# Designing a minibinder against cofilin

The target was non-muscle cofilin from Boreoeutheria.

Target sequence: MKVRKSSTPEEVKKRKKAVLFCLGEGKKNIILEDGKYILVCDVGQTVDEPYATFVKMLPDKDCRYALYDATYETKESKKEDLVFIFWAPECAPLKSKMIYASSKDAIKKKLTGIKHELQANCYEEVKDRCTLAEKLGGSAVISLEGKPL

Starting binder: GFSEEEAMEILLEAFIDFIKRIKLKIKIDDDEFVVEFDDESLKEFDKIVEEIEKKAKNPDKFFRELLKILQ

Here is the predicted structure of the unmutated complex.
Amino acid sequence: MKVRKSSTPEEVKKRKKAVLFCLGEGKKNIILEDGKYILVCDVGQTVDEPYATFVKMLPDKDCRYALYDATYETKESKKEDLVFIFWAPECAPLKSKMIYASSKDAIKKKLTGIKHELQANCYEEVKDRCTLAEKLGGSAVISLEGKPL
Amino acid sequence: GFSEEEAMEILLEAFIDFIKRIKLKIKIDDDEFVVEFDDESLKEFDKIVEEIEKKAKNPDKFFRELLKILQ
Repeated sequence: MKVRKSSTPEEVKKRKKAVLFCLGEGKKNIILEDGKYILVCDVGQTVDEPYATFVKMLPDKDCRYALYDATYETKESKKEDLVFIFWAPECAPLKSKMIYASSKDAIKKKLTGIKHELQANCYEEVKDRCTLAEKLGGSAVISLEGKPL
Repeated sequence: GFSEEEAMEILLEAFIDFIKRIKLKIKIDDDEFVVEFDDESLKEFDKIVEEIEKKAKNPDKFFRELLKILQ
């Protein structure tokens, strides 16, 4: 996800709220998963609950990395932080889990602006908005994506 | 032999050492993100994963312990 200082209206409309990364064919590379994203411009339009929509994109039997650009509030300010998610569900193949685990640090180091990391092995560990809020700032967080906790 | 805990620790250390040595080709730009493993690193990865599957009595427990270390 990128923000340019002099972004055009078209570039702003392409800005991603959430993206997924997956293992490519042949298990030789990790790529941006085609068609699995949320646009910032769609939030509040066609996407009412972007975090819930993001969680629904996570497969139950395979791993993913994800980036989620969380907008939240504390009593003192509105904040926007980039969250890196490592999704490794129990039912994923062991080889897949090991590939993603071995690559995680190298990929994180190449991604600029990550403020938080969330690691989840089942939907219970990621689906609750309060789980994300805890990673962002714990009890200080009073709203997520414009909706109170 | 090794106890189950000692075998797990040996396998975890081997995998952590591998992670430090892997070679990745990473390209990230505005509309594309590609991480590619070089062939030699992928071959070494396969050997280590096979060893984990053979020697770990509970590979899922091994993975859960690995995740704790990587946090």

All structures and binding outcomes here came from computational prediction, and none was measured experimentally.

## The helical face around target Met98

The first variant changed Phe15 to Arg and Leu67 to Ala. In the binder's first helix, Phe15 lay against target Met98 and Ser102, while Leu67, in its third helix, met target Phe86 and Gln119. With these substitutions, the target was predicted to be held far more weakly. The variant could not be placed reliably. Putting a charge against methionine and shortening a hydrophobic contact could each have hurt.

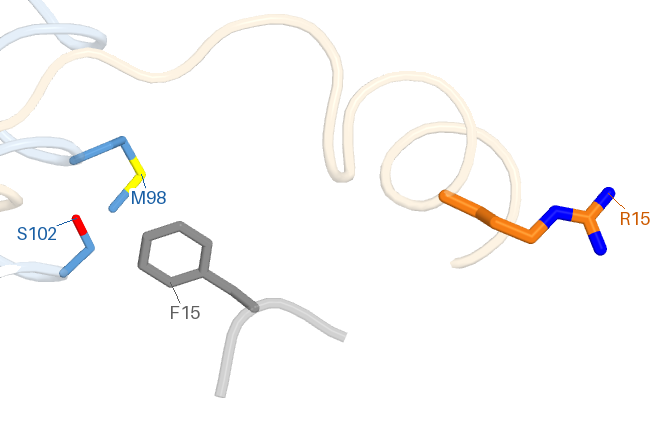
Phe15 to Arg overlaid on the earlier pose near target Met98 and Ser102, with the old side chain gray, the new one orange and target residues blue. Throughout, dashed lines are the polar contacts of just the one model drawn; the text follows the consensus of the predictions, so the two can differ.

Next came Val34 to Ile and Asp46 to Pro. Val34, on the binder's second strand, only grazed target Ile30, and Asp46, in its second helix, formed a salt bridge with target Lys95. In silico, affinity fell far below that of the running best, still the starting design. No dependable complex emerged. Proline was the likelier culprit, since it removes the charge and lacks the backbone NH that a helix needs.

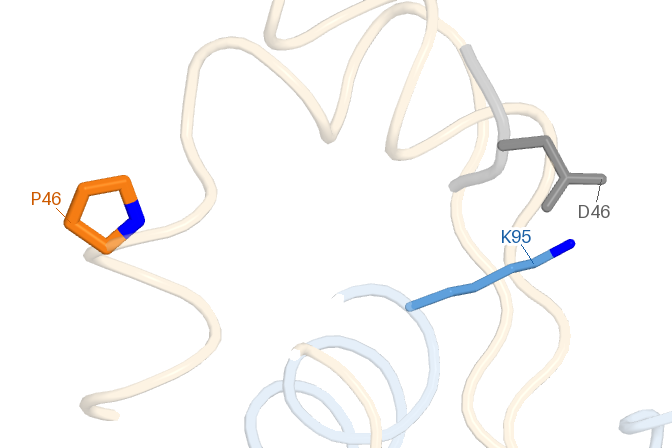
Asp46 to Pro overlaid on the earlier pose, beside target Lys95.

Phe15 to Asn was paired with Glu36 to Tyr. Phe15 covered target Met98 and Ser102, whereas Glu36, on the second strand, brushed target Lys28 and Asn29. This variant was predicted to bind much worse, and its position on the target was uncertain. As with arginine, a polar side chain at 15 probably replaced the ring poorly, though the tyrosine may have contributed.

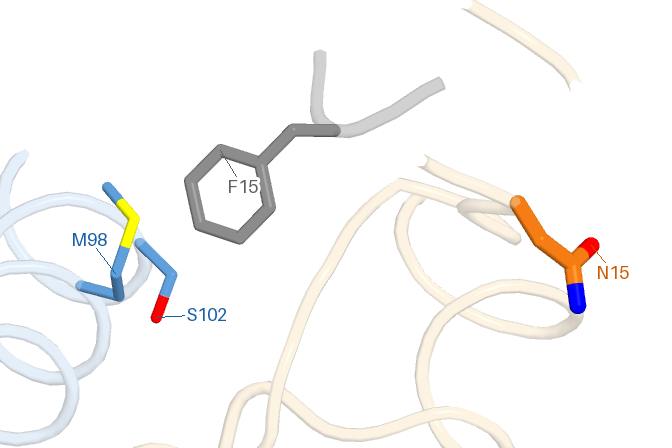
Phe15 to Asn overlaid on the earlier pose, near target Met98 and Ser102.

Another variant combined Asp29 to Gln with Phe63 to Lys. Binder Asp29, on the first strand, had no lasting target contact, while Phe63, in the third helix, sat against target Ala88, Lys97 and Met98. Modelled binding fell far short of the running best, with no trustworthy pose. A lysine in this largely nonpolar site would plausibly be costly to desolvate and repelled by target Lys97.

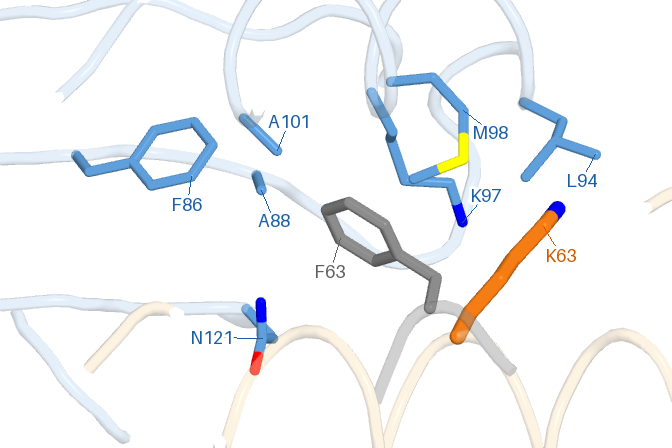
Phe63 to Lys overlaid on the earlier pose, among target residues including Ala88, Lys97 and Met98.

Phe63 to Leu and Arg64 to Leu altered that same ring and its neighbor, which formed a salt bridge with target Glu90. The target was expected to be held more weakly, and the binding geometry was again unresolved. Leucine preserved hydrophobicity at 63 but may have filled the site less well, and at 64 it could not pair with a carboxylate.

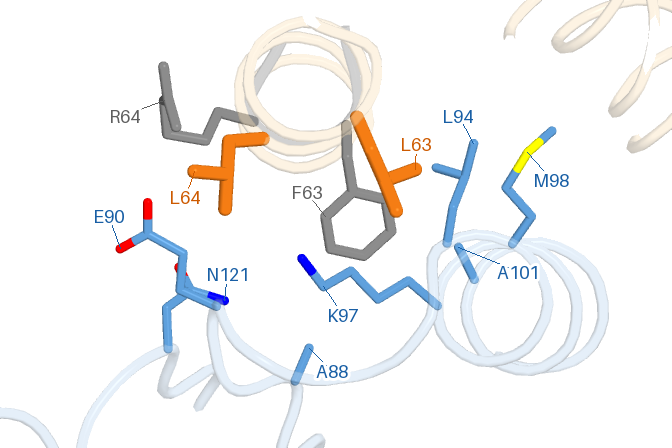
Phe63 to Leu and Arg64 to Leu, with target residues including Ala88, Glu90, Lys97 and Met98.

Val34 to Phe came with Glu53 to Trp. Val34 lay just within reach of target Ile30, and Glu53, in the second helix, rested on target Leu94. Computed affinity declined steeply relative to the running best. Without a reliable complex the cause was unclear, although either large ring might have crowded the edge of the interface.

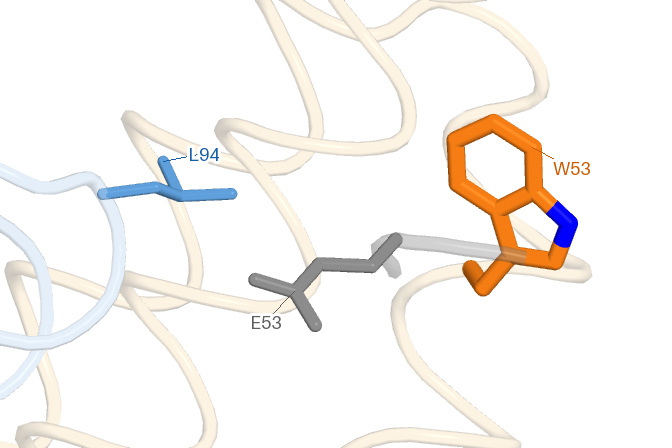
Glu53 to Trp overlaid on the earlier pose, beside target Leu94.

Arg64 to Lys and Leu67 to Ile revisited the third helix's salt bridge to target Glu90 and its contact with target Phe86 and Gln119. This variant was predicted to bind about as well as the running best and was not carried forward. Lys64 kept the salt bridge and Ile67 met the same partners, suggesting that charge at 64 and hydrophobic bulk at 67 mattered more than exact shape.

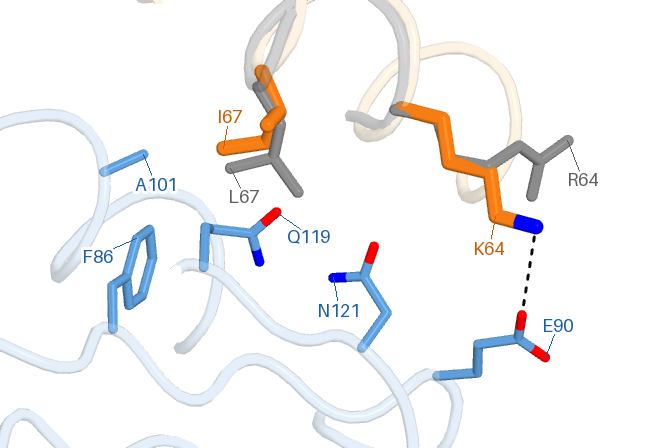
Arg64 to Lys and Leu67 to Ile, with target residues including Phe86, Glu90 and Gln119.

## The strand pairing and the neighboring helices

Val34 to Tyr and Phe37 to Ile both fell on the second strand. Val34 skimmed target Ile30. Phe37 made a backbone hydrogen bond with target Lys28 and also lay against that residue and target Asn29, Ile30, Ile99 and Ser103. The variant's predicted binding underperformed the running best.

Tyr34 spread over target Asn29, Ile30 and Ile31 and made a backbone hydrogen bond with Ile30, while Ile37 kept only its backbone bond. Binder Phe15 lost target Ser102, and binder Val49 and Ile52 reached target Leu94. The binder may have shifted to accommodate the changes, and the new contacts brought no net benefit.

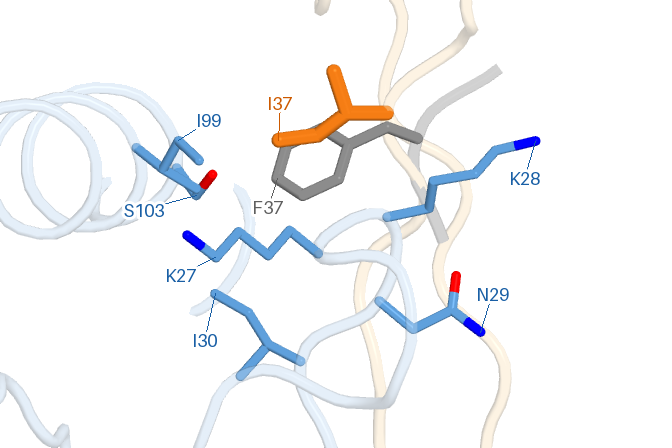
Phe37 to Ile, with target residues including Lys28, Asn29, Ile30, Ile99 and Ser103.

The next substitutions were Phe18 to Asn and Phe62 to His. Phe18, in the first helix, lightly touched target Ser102, and Phe62, in the third, leaned on target Met98. Cofilin was predicted to be held more weakly, and no convincing pose was found. More polar side chains could have weakened either the cover over Met98 or the binder's own core.

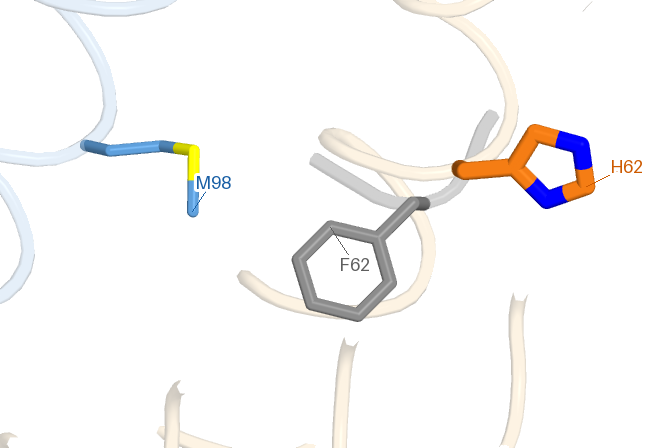
Phe62 to His, beside target Met98.

Phe15 to Trp and Arg64 to Gln changed the ring over target Met98 and Ser102 and the partner of target Glu90. In silico, affinity declined relative to the running best. Trp15 stayed on Met98 and hydrogen-bonded to Ser102, while Gln64 traded the salt bridge for a hydrogen bond to target Asn121. Binder Phe63 lost Met98, and binder Phe37 lost target Asn29 and Ser103. The missing charge pair or displacement by the larger ring may have outweighed the new hydrogen bonds.

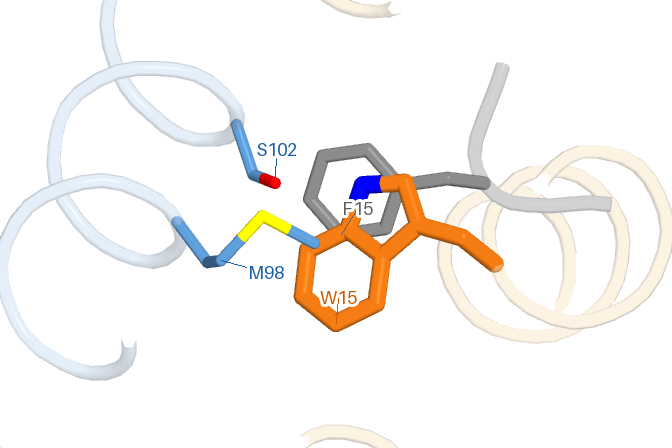
Phe15 to Trp, near target Met98 and Ser102.

Phe45 to Gln was tried with Phe63 to Tyr. Phe45, in the second helix, contacted target Lys95, Met98 and Ile99, and Phe63 met target Ala88, Lys97 and Met98. The variant was modelled to bind worse. Gln45 retained Met98 and Ile99 and hydrogen-bonded to target Ser102, but Tyr63 no longer lay against Met98. Both substitutions added polar groups around a hydrophobic patch, a likely cost.

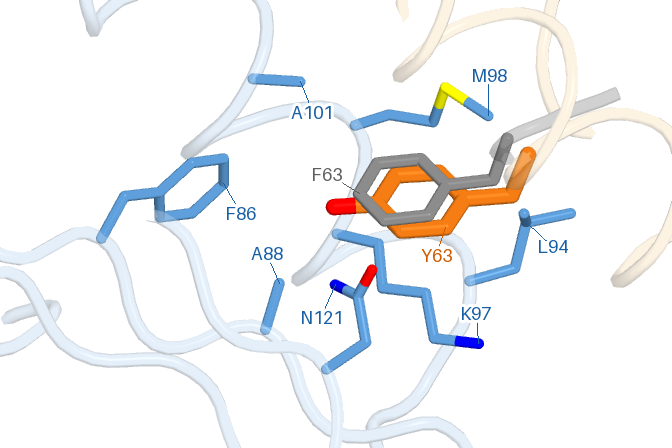
Phe63 to Tyr, among target residues including Ala88, Lys97 and Met98.

Leu42 to Met and Asp60 to Asn followed. Leu42, in the second helix, rested against target Lys28, and Asp60, in the third, formed a salt bridge with target Lys97. Predicted binding outperformed the running best, so both substitutions were kept.

Met42 stayed on Lys28, and Asn60 hydrogen-bonded to both Lys97 and target Glu90. Binder Ile52 gained target Leu94, while binder Phe37 lost its packing against target Lys28, Asn29 and Ser103. A neutral amide can engage both charges without repelling the glutamate, which may explain the gain, though flexible methionine could also have helped.

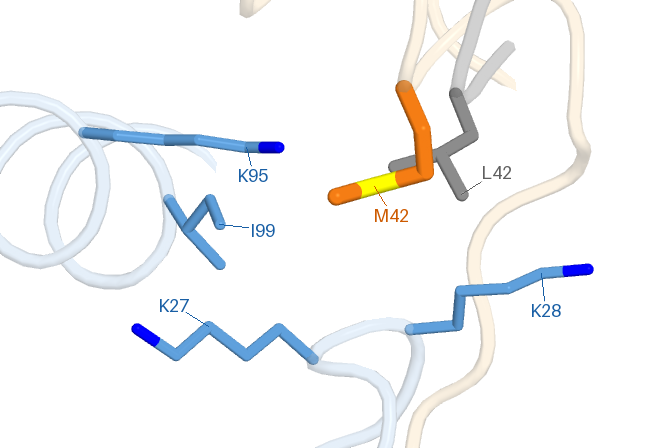
Leu42 to Met, with target Lys27, Lys28, Lys95 and Ile99.

## The contacts around target Lys110

On this new running best, Ile22 to Pro was combined with Ile28 to Val. Ile22, in a binder loop, grazed target Ser102, and Ile28, on the first strand, lay against target Lys110. The target was expected to be held far more weakly. Val28 still met Lys110, but Pro22 made no lasting contact. The backbone hydrogen bond to target Ile30 moved from binder Val35 to Phe33, and binder Phe37 lost target Ile99. Proline may have reshaped the loop and disturbed the strand pairing beyond it.

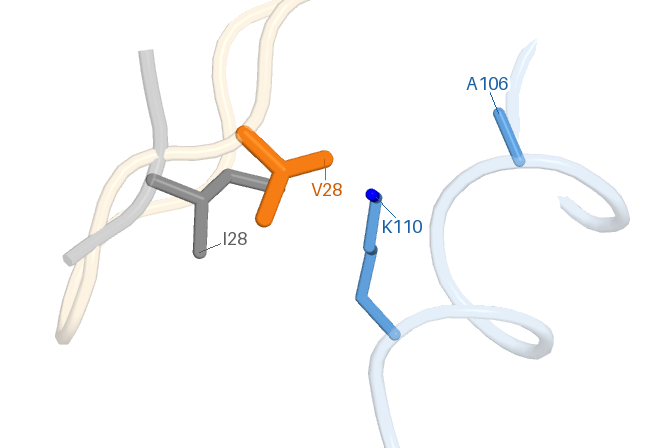
Ile28 to Val near target Ala106 and Lys110, with the old binder overlaid on the new pose.

Ile26 to Leu came with Leu70 to Val. Ile26, on the first strand, contacted target Ala106 and Lys110, and Leu70, in the third helix, met target Ala101. Computed affinity dropped below the running best. Leu26 kept only Lys110, Val70 merely brushed Ala101 and its neighbors, and binder Phe33 lost target Ile107. Since alanine projects so little, the binder probably needed the right shape and reach to meet it.

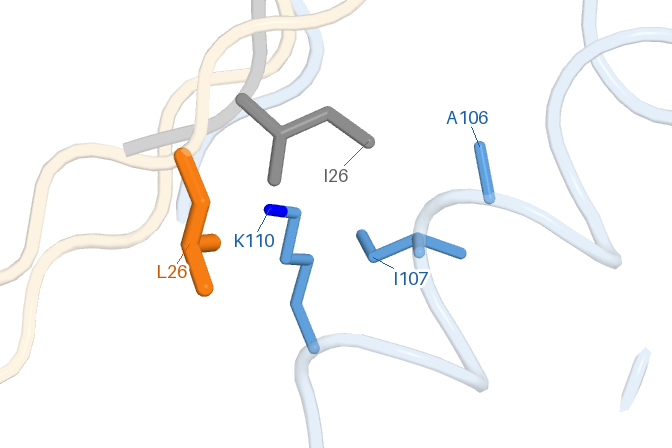
Ile26 to Leu, with target Ala106, Ile107 and Lys110.

## The central patch and the adjoining strand

Ala14 to Glu and Phe45 to Leu were tested together. Ala14, in the first helix, had no persistent target contact, while Phe45 lay across target Lys95, Met98 and Ile99. This variant was predicted to bind far better and became the running best.

Glu14 stayed clear of the target, Leu45 contacted only Ile99, and binder Glu36 gained target Asn29. The contacts did not explain so large a gain. Leucine, smaller but still nonpolar, unlike the earlier glutamine, may have let the helix settle better, or glutamate may have acted through the binder's fold or overall charge.

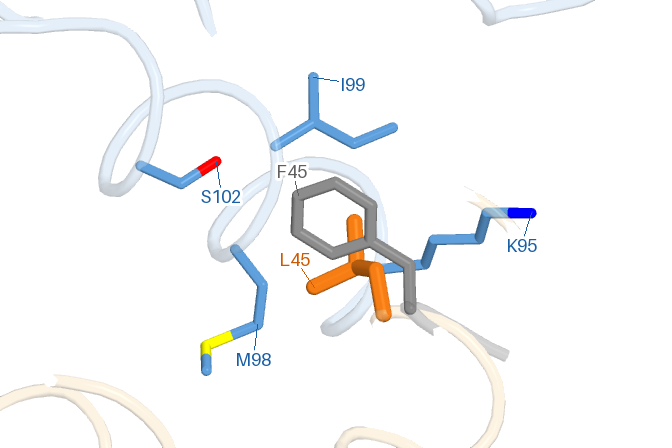
Phe45 to Leu, with target Lys95, Met98, Ile99 and Ser102.

Phe33 to Ala was then paired with Phe37 to Ile, both on the second strand. Phe33 touched target Phe21, Ile30, Ile31, Ile107 and Leu111, while Phe37 had its backbone bond to target Lys28 and contact with target Ile99. Modelled binding paralleled the running best, which stayed unchanged. Ala33 met target Phe21 and Leu32 and gained a backbone hydrogen bond with Leu32, binder Val34 reached target Ile31, and Ile37 kept both existing interactions. Extra strand pairing may have offset the lost ring.

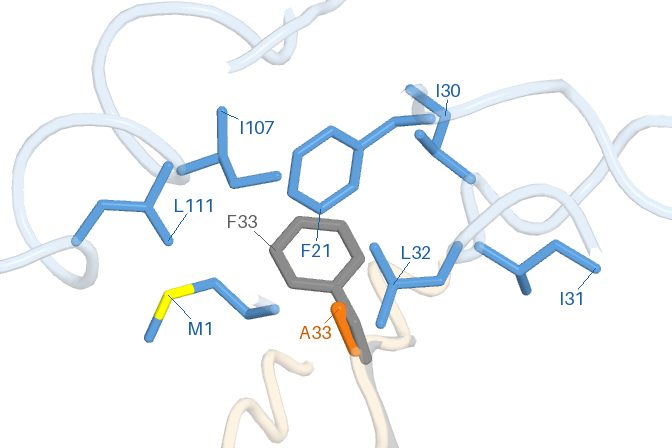
Phe33 to Ala, among target residues including Phe21, Ile30, Leu32 and Ile107.

Another variant changed Asp39 to Asn and Phe63 to Trp. Asp39, in the second helix, formed a salt bridge with target Lys28, and Phe63 by now contacted target Phe86, Ala88, Lys97, Met98 and Ala101. The prediction was a weaker hold on the target. Asn39 made only a hydrogen bond to Lys28. Trp63 kept the same partners, but binder Leu66 lost Met98 and binder Leu67 lost Phe86. The bigger ring may have displaced its neighbors, and losing the charge pair could also have hurt.

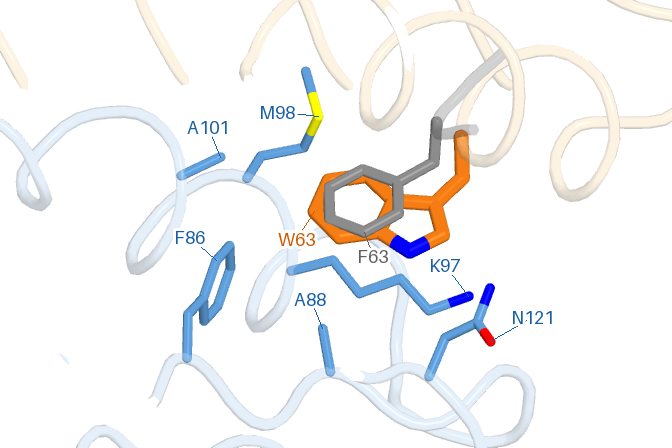
Phe63 to Trp, among target residues including Phe86, Ala88, Lys97, Met98 and Ala101.

Leu12 to Ala accompanied Phe37 to Ile. Leu12, in the first helix, had no regular target contact, and Phe37 still bonded to the backbone of target Lys28 and touched target Ile99. In silico, affinity improved over the running best, and both substitutions were kept.

Ala12 remained off the interface, and Ile37 retained only the backbone bond. Binder Phe15 gained target Ala101, Phe18 gained target Ser102 and Leu45 gained target Met98, while binder Phe62 lost Met98 and Phe63 lost target Phe86. Smaller side chains may have let the helices reseat. Since Ile37 had also appeared in a worse variant and a neutral one, its effect probably depended on context.

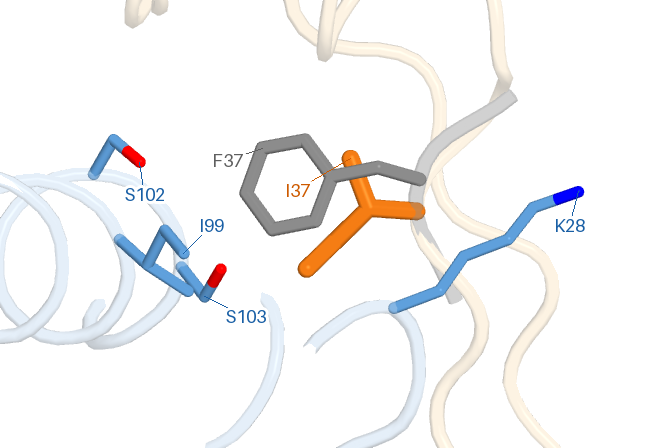
Phe37 to Ile, with target Lys28, Ile99, Ser102 and Ser103.

## What this target wants

That variant was the best overall and was predicted to bind far better than the start, with a confidently modelled interface. It carried Leu12 to Ala, Ala14 to Glu, Phe37 to Ile, Leu42 to Met, Phe45 to Leu and Asp60 to Asn.

Final binder: GFSEEEAMEILAEEFIDFIKRIKLKIKIDDDEFVVEIDDESMKELDKIVEEIEKKAKNPNKFFRELLKILQ

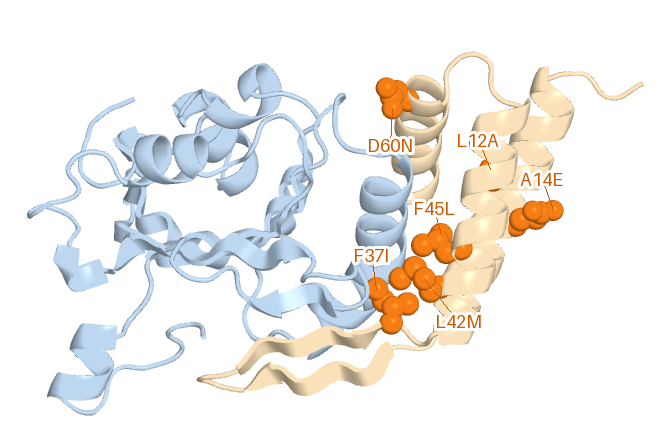
The final complex, with the target pale blue, the binder pale orange and side chains that differ from the start as orange spheres.

Because substitutions came in pairs, individual preferences remain inferences. The predictions favor nonpolar cover over the target surface from Leu94 to Ser102, provided by binder Phe15, Phe18, Leu45, Val49, Ile52, Phe63 and Leu66. Every variant replacing Phe15 or Phe63 fared worse, even with another aromatic residue. Leucine or isoleucine suited binder position 67, and keeping Ile26 and Leu70 was favored near target Ala106 and Ala101.

They also favor preserving the backbone pairing of binder positions 35 and 37 with target Ile30 and Lys28, where a large ring at 37 was dispensable. At the rim, they favor acidic binder residues at 39 and 46 for target Lys28 and Lys95, arginine or lysine at 64 for target Glu90, and an amide at 60 between target Glu90 and Lys97. They argue against polar or charged groups in the hydrophobic center, proline in the second helix or at loop position 22, and bulk added merely to make more contacts.